Antibody Fv variants against the bacterial transglycosylase RlpA

The surface this Fv covers on RlpA, a bacterial endolytic peptidoglycan transglycosylase, is mostly loops, with a short stretch of strand. It carries several arginines and lysines, interspersed with hydrophobic and acidic side chains. All the structures and binding effects described here come from computation, and none from measurement.

Target: MVAAGGTAAIAKTEKGRASWYAMTSRTASGERANPNAMTAAHRRLKFGTRVKVTNKRNGRSVVVCINDRGPFVRGRIIDVTRAAAKELGFIRAGSVMVDVDVVGRETDGCA

Starting design: VH: QITLKESGPTLVKPTQTLTLTCTFSGFPLDDPDLDVSWIRQPPGKALEWLASIDALDAKDYNPSLKSRLTVTKDTSKNQVVLTMTNMDPVDTATYYCARVQGDIIDYWGQGTLVTVSS VL: DIQMTQSPSSLSTSVGDRVTITCRASQDIHNYLAWYQQKPGKAPKLLIYEATKLQSGVASRFSGSGSGTDFTFTISSLQPEDVATYFCQQTYSTHYTFGQGTKLEIK

Predicted complex (target, then binder):
Amino acid sequence: MVAAGGTAAIAKTEKGRASWYAMTSRTASGERANPNAMTAAHRRLKFGTRVKVTNKRNGRSVVVCINDRGPFVRGRIIDVTRAAAKELGFIRAGSVMVDVDVVGRETDGCA
Amino acid sequence: QITLKESGPTLVKPTQTLTLTCTFSGFPLDDPDLDVSWIRQPPGKALEWLASIDALDAKDYNPSLKSRLTVTKDTSKNQVVLTMTNMDPVDTATYYCARVQGDIIDYWGQGTLVTVSS
Amino acid sequence: DIQMTQSPSSLSTSVGDRVTITCRASQDIHNYLAWYQQKPGKAPKLLIYEATKLQSGVASRFSGSGSGTDFTFTISSLQPEDVATYFCQQTYSTHYTFGQGTKLEIK
């Protein structure tokens, strides 16, 4: 097993509930929120971190980039954009159990 | 036991490049939730964050100093290296490396005073 | 960047007194605030994280409160060993910033 510069180290899976939102105000990173982008809010991951979110009910997954802080509700680990929730298939449900796996990080933010 | 220790020159002339090494032990830098950060403190003044590098080799720089800073790592040696170009007397400070878990700085090195003078 | 404004810059008081230090953020940072103690010639020591949570091994006389933009650090009963400089830090942004510090002395 060989790691190259910029290659992900050992993956760390976080399990919990996801929800979605569609706001257009500025995020904690200073980027303008875009509900059509593949982005998300997370309490602790650095901005620019890319995570694979897997919907545990249907097995669908997407990669989203962290550009905001939150959610601040117990048991909820990530809030994704509407576009990401649509691809994951949980718009109507509003929330879903997910696995979150770090897959990379870009230092220039999510844009 | 988690430790970090800064090493490098303690006296640098104006315009020279400063290179500092952080040698850490007691943890591997292999968790995406961990980083090693460089933070400085001019005598009698506030702490100033400089740069961070994480397990994924992602690097963050203080925007006001970004053009002068480079951070790299050698995980096989448990080392993180900071390079800061074009040193000036206002850069005289104690330089710390520190471990950050999530958003929390939980372990600091003892620091090394770097004086920039002719 | 998020500016952290700390007050007072220095404070002289007596053993047993209640000490209060405040920190104001230039924007809403929720509870992403830490407090540090730094003794002369030493690295900072983390006392409080997430604005109110006491770090393991830290004496219970230290506490923090607040959220959003206004935060308070309290020593309920000052002890001789608490002579130090105290700093706040926001951890909301990846670009960490610190308050300028409060130097605490005993009369």

Numbering is sequential along each chain and follows no antibody scheme. Binder residues are marked HC (heavy chain) or LC (light chain), and unmarked residues belong to RlpA. Each round mutates the best design so far, the incumbent, and is judged against it.

1. With HC p.Asp33Leu and LC p.Thr91Ser, predicted affinity rises sharply over the starting design. HC Asp33, in CDR-H1, only grazes Lys12, whereas the leucine lies against Arg44 and Leu45, which suggests a spot suited to a nonpolar side chain. In CDR-L3, LC Ser91 makes a backbone hydrogen bond to Arg69 where the threonine had no stable contact. HC Pro32 and HC Leu56 also settle against Ile10, and the HC Lys59 backbone bonds to Thr107. The credit cannot be divided, and both mutations are carried forward.

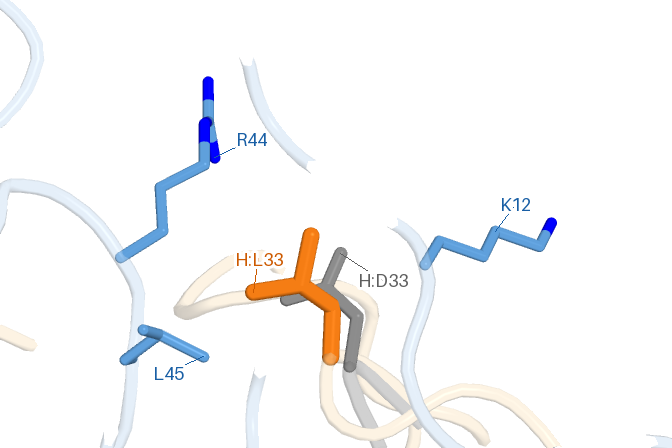
HC p.Asp33Leu beside Lys12, Arg44 and Leu45, with the old side chain gray, the new one orange and target residues blue. Dashes in these pictures mark polar contacts in a single prediction; the text counts only contacts that most of the models share.

2. HC p.Gln101Asp with LC p.Ser93Gly comes out ahead in the prediction. In CDR-H3, a glutamine that brushes Arg44 gives way to an aspartate that holds it by a salt bridge and a backbone hydrogen bond. LC Gly93, like the serine, makes only glancing contact. The backbones of HC Leu33 and HC Gly102 now bond to Lys46 and HC Asp54 leans on it, while HC Asp31 loses its salt bridge to Lys12. Charge pairing with Arg44 is a plausible cause, though neither mutation is tested alone. This becomes the incumbent.

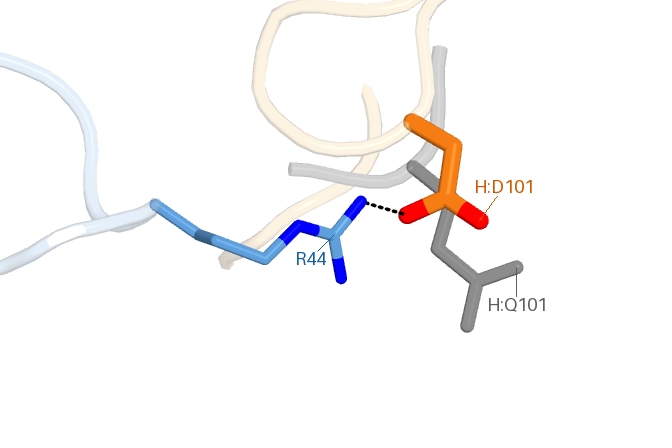
HC p.Gln101Asp with Arg44 of the target.

3. HC p.Leu34Ile leaves predicted affinity about level. Either isomer merely skims Lys46, so little is at stake in the swap. The packing of HC Asp54 on Lys46 disappears at no evident cost, and the incumbent stays.

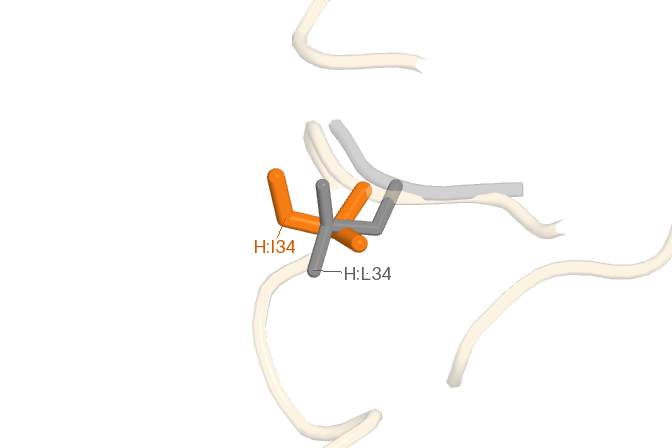
HC p.Leu34Ile, with no target residue near enough to draw.

4. LC p.Tyr32Leu gives a poorer predicted binder and is dropped. Leucine at this CDR-L1 position still rests on Arg69 and Phe72, but cannot make the tyrosine's hydrogen bond to the Arg43 backbone. That loss probably contributes, as may those of the HC Leu33 and HC Lys59 backbone bonds. New packing of LC Thr94 against Ser29 and Phe47 does not compensate.

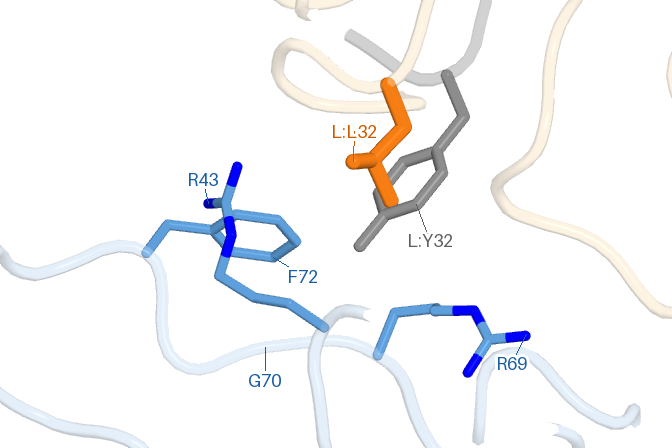
LC p.Tyr32Leu among Arg43, Arg69, Gly70 and Phe72.

5. For HC p.Pro32Trp with HC p.Leu34Tyr, the predicted effect is strongly negative. The tryptophan keeps the proline's contact with Val102 and trades Ile10 for Lys12 and Leu45, while the tyrosine finds no lasting partner. Although HC Asp30 and HC Asp31 gain polar contacts, HC Leu33 loses its packing on Leu45 and its bond to Lys46. Bulky neighbours may be dislodging that leucine. Neither is kept.

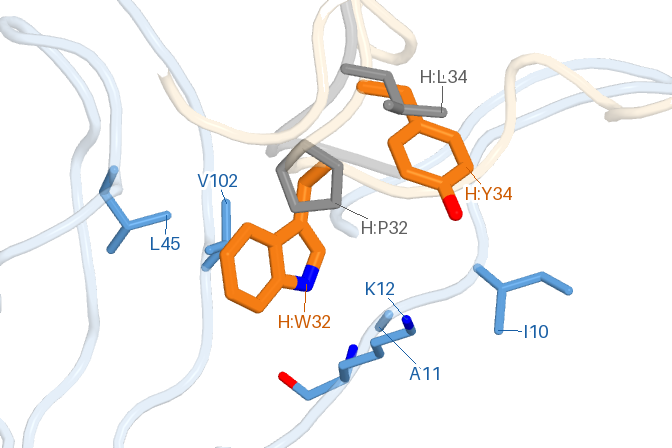
HC p.Pro32Trp and HC p.Leu34Tyr near Ile10, Lys12, Leu45 and Val102.

6. Predicted affinity falls with LC p.Tyr92Asp. The tyrosine lies against Ala28 and Arg69 and bonds to the latter through its backbone, whereas the aspartate just grazes Phe47. One might expect a carboxylate to pair with Arg69, but no salt bridge forms, and the site appears to prefer a broad ring. A new hydrogen bond from LC Tyr96 to Lys46 is not enough, so the incumbent stands.

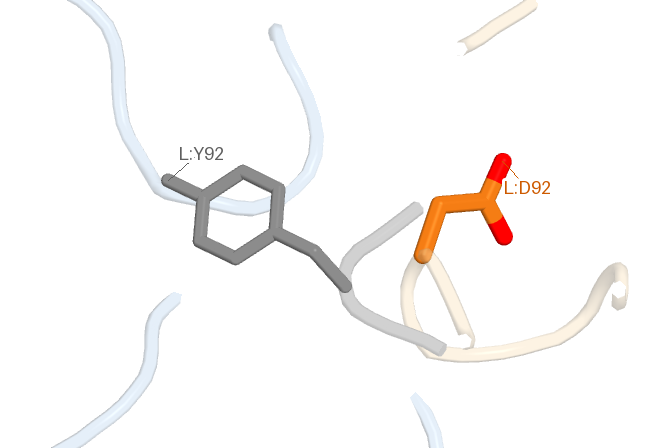
LC p.Tyr92Asp, with the old binder laid onto the new pose and no target residue close enough to draw.

7. HC p.Asp57Asn is essentially neutral in the prediction. Neither side chain at this CDR-H2 position engages the target steadily, which is presumably why the charge matters so little. The incumbent is unchanged.

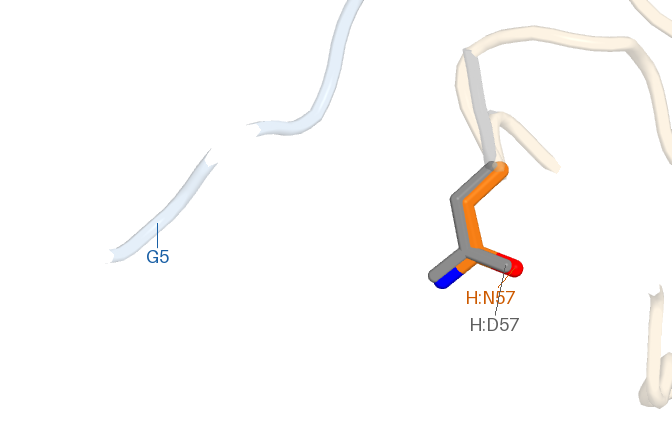
HC p.Asp57Asn with Gly5 of the target.

8. The variant with HC p.Leu33Val and LC p.Gly93Phe is far inferior by the score and is discarded. Valine seems too short to do the leucine's job: packing on Arg44 and Leu45 and the backbone bond to Lys46 give way to faint contact. The phenylalanine reaches Ala28, but may crowd a place where glycine fits easily. Either mutation could be responsible.

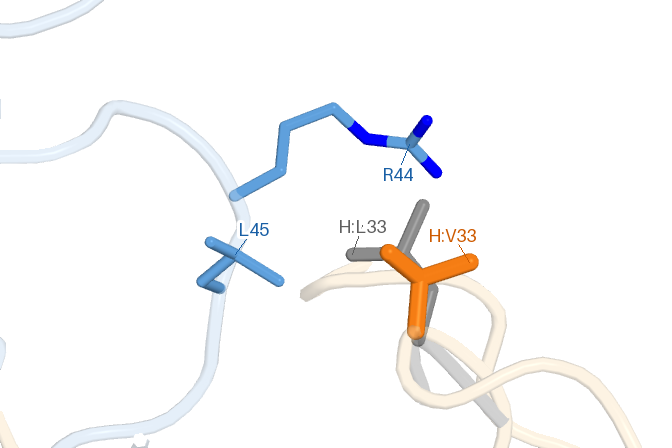
HC p.Leu33Val beside Arg44 and Leu45.

9. HC p.Pro32Glu comes out about even in the prediction, so the proline remains. Glutamate covers the same Ile10 and Val102, probably with its methylene groups, and gains no salt bridge. The proline ring itself is evidently not required.

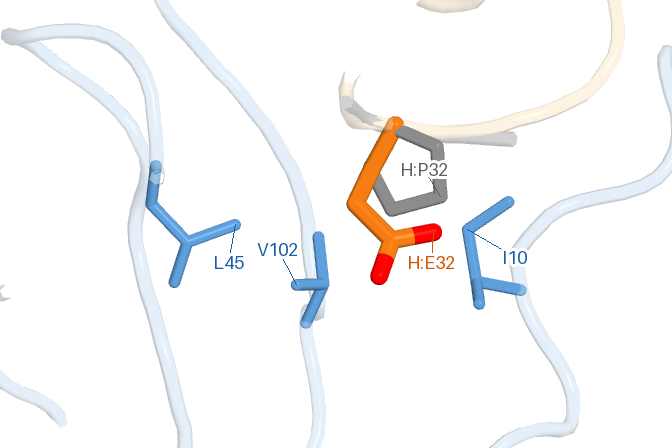
HC p.Pro32Glu with Ile10, Leu45 and Val102.

10. With HC p.Leu33Arg and LC p.Thr94Trp, predicted affinity falls steeply. The arginine gives up the leucine's contacts and puts a positive charge beside Arg44, whose salt bridge to HC Asp101 breaks. The tryptophan exchanges a hydrogen bond to the Ser29 backbone for packing on Ser29, Phe47, Thr107 and Gly109. Repulsion at Arg44 looks the likelier cause, though the pair cannot be separated. Both are set aside.

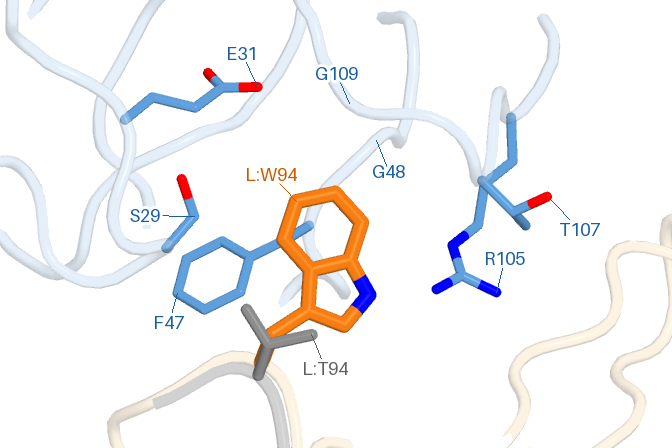
LC p.Thr94Trp among target residues including Ser29, Phe47, Thr107 and Gly109.

11. LC p.Thr94Arg gives a better predicted binder. In place of the threonine's bond to the Ser29 backbone, the arginine forms a salt bridge with Glu31 and lies along Phe47. A long aliphatic stem with a charged tip seems well matched to an aromatic ring next to an acid. HC Asp30 also gains packing on Ile10, and this variant takes over as the incumbent.

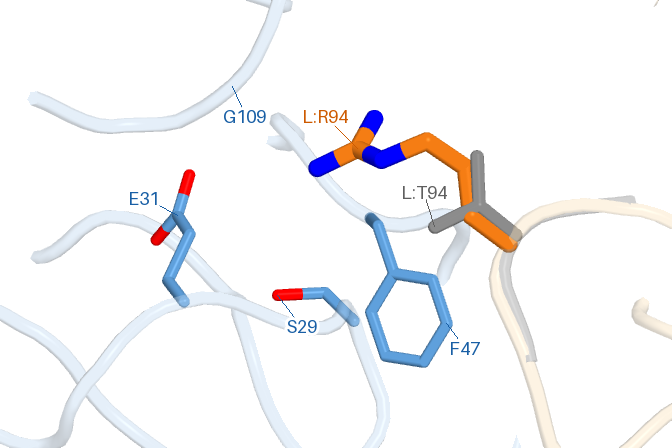
LC p.Thr94Arg with Ser29, Glu31, Phe47 and Gly109.

12. HC p.Asp35Ser with LC p.Tyr32Phe comes out behind in the prediction. The aspartate both packs against Lys46 and pairs with its charge, while serine offers only a hydrogen bond. Phenylalanine preserves the contacts with Arg69 and Phe72 but, lacking the hydroxyl, loses the bond to the Arg43 backbone, as leucine does in round 4. Each loss may contribute, and neither mutation is retained.

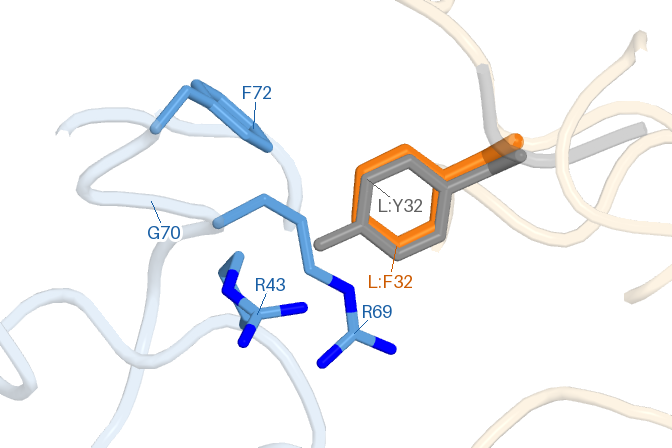
LC p.Tyr32Phe among Arg43, Arg69, Gly70 and Phe72.

13. The predicted effect of HC p.Gly102Asp with LC p.Gly93Val is heavily negative. The complex cannot be modelled reliably, so there are no new contacts to explain it. In the incumbent, which stays, HC Gly102 bonds to Lys46 through its backbone and LC Gly93 skims Ala28, Phe47 and Arg69. Either position may lack room for these side chains.

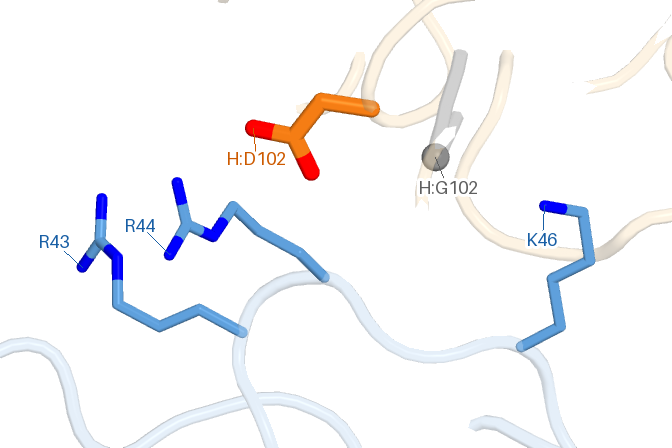
HC p.Gly102Asp near Arg43, Arg44 and Lys46.

14. HC p.Gly102Tyr with LC p.His30Asp makes a much poorer predicted binder and is rejected. Again no trustworthy pose emerges. A large ring replaces the glycine at Lys46, and an acid replaces the CDR-L1 histidine that rests on Phe72, but crowding and lost packing remain guesses.

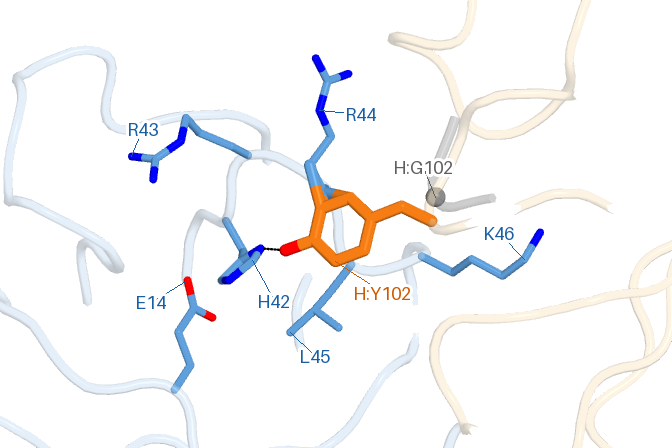
HC p.Gly102Tyr with Glu14 and the target stretch from His42 to Lys46.

15. Combining HC p.Leu33Gly and LC p.Tyr92Lys puts the design far behind in the prediction. Glycine only brushes the Arg44 to Lys46 stretch that leucine grips, and lysine abandons Ala28 and Arg69, perhaps repelled by the arginine. The pose shifts, with HC Asp31 now pairing with Arg44 and HC Asp101 losing its backbone bond there. Removing packing from both chains probably lets the Fv slide. The incumbent holds.

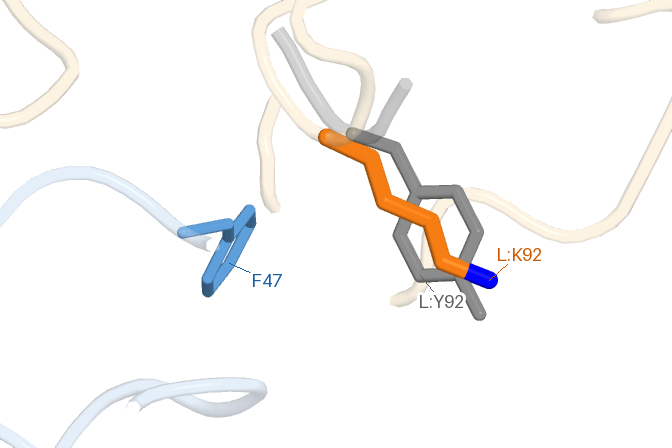
LC p.Tyr92Lys near Phe47, with the old binder laid onto the new pose.

16. HC p.Leu34Asp with LC p.Gly93Ile is greatly inferior by the score and is not kept. The aspartate, like the leucine, hardly meets Lys46. The isoleucine moves onto Phe47, while LC Arg94 loses both Phe47 and Glu31, and LC Ser91 its bond to Arg69. This suggests that the added bulk disturbs CDR-L3, although the aspartate could also unsettle CDR-H1.

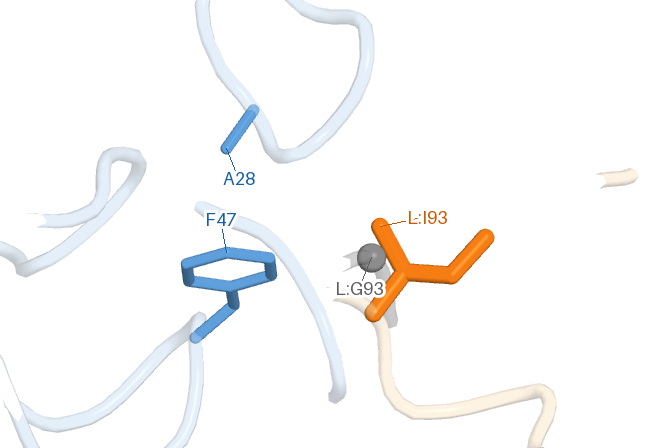
LC p.Gly93Ile beside Ala28 and Phe47.

The best design of the series is the incumbent from round 11, a far better predicted binder than the start, with a confidently modelled interface. It carries HC p.Asp33Leu, HC p.Gln101Asp, LC p.Thr91Ser, LC p.Ser93Gly and LC p.Thr94Arg.

Final design: VH: QITLKESGPTLVKPTQTLTLTCTFSGFPLDDPLLDVSWIRQPPGKALEWLASIDALDAKDYNPSLKSRLTVTKDTSKNQVVLTMTNMDPVDTATYYCARVDGDIIDYWGQGTLVTVSS VL: DIQMTQSPSSLSTSVGDRVTITCRASQDIHNYLAWYQQKPGKAPKLLIYEATKLQSGVASRFSGSGSGTDFTFTISSLQPEDVATYFCQQSYGRHYTFGQGTKLEIK

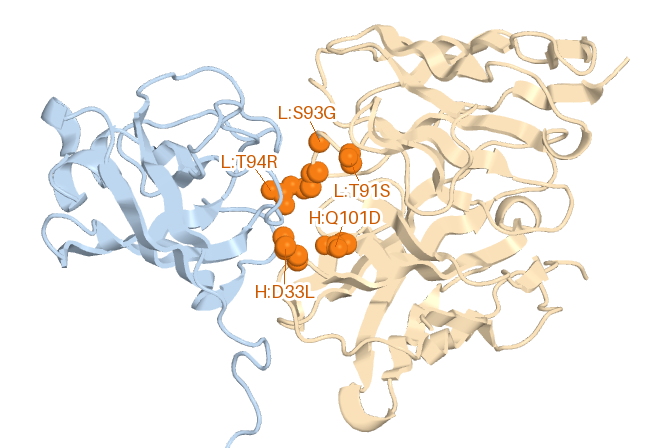
The final complex, with RlpA pale blue, the Fv pale orange and side chains that differ from the start as orange spheres.

The predictions favor a binder that matches RlpA's charges locally. Acids meet its basic residues: HC Asp101 at Arg44, HC Asp35 at Lys46 and, though never varied, HC Asp54 and HC Asp60 at Arg105. A long basic side chain, LC Arg94, suits Glu31 and Phe47. For packing, they favor a leucine-sized hydrophobe at HC 33 against Arg44 and Leu45, and tyrosines at LC 32 and LC 92 around Arg69, with LC Tyr32 also bonding to the Arg43 backbone.

They disfavor losing that bond or putting a charge at LC 92. On the evidence of paired mutations only, they also disfavor short or charged residues at HC 33, aromatics on both sides of it, and larger residues in place of LC Gly93 and HC Gly102. Glutamate at HC 32, isoleucine at HC 34 and asparagine at HC 57 are tolerated but bring no predicted gain.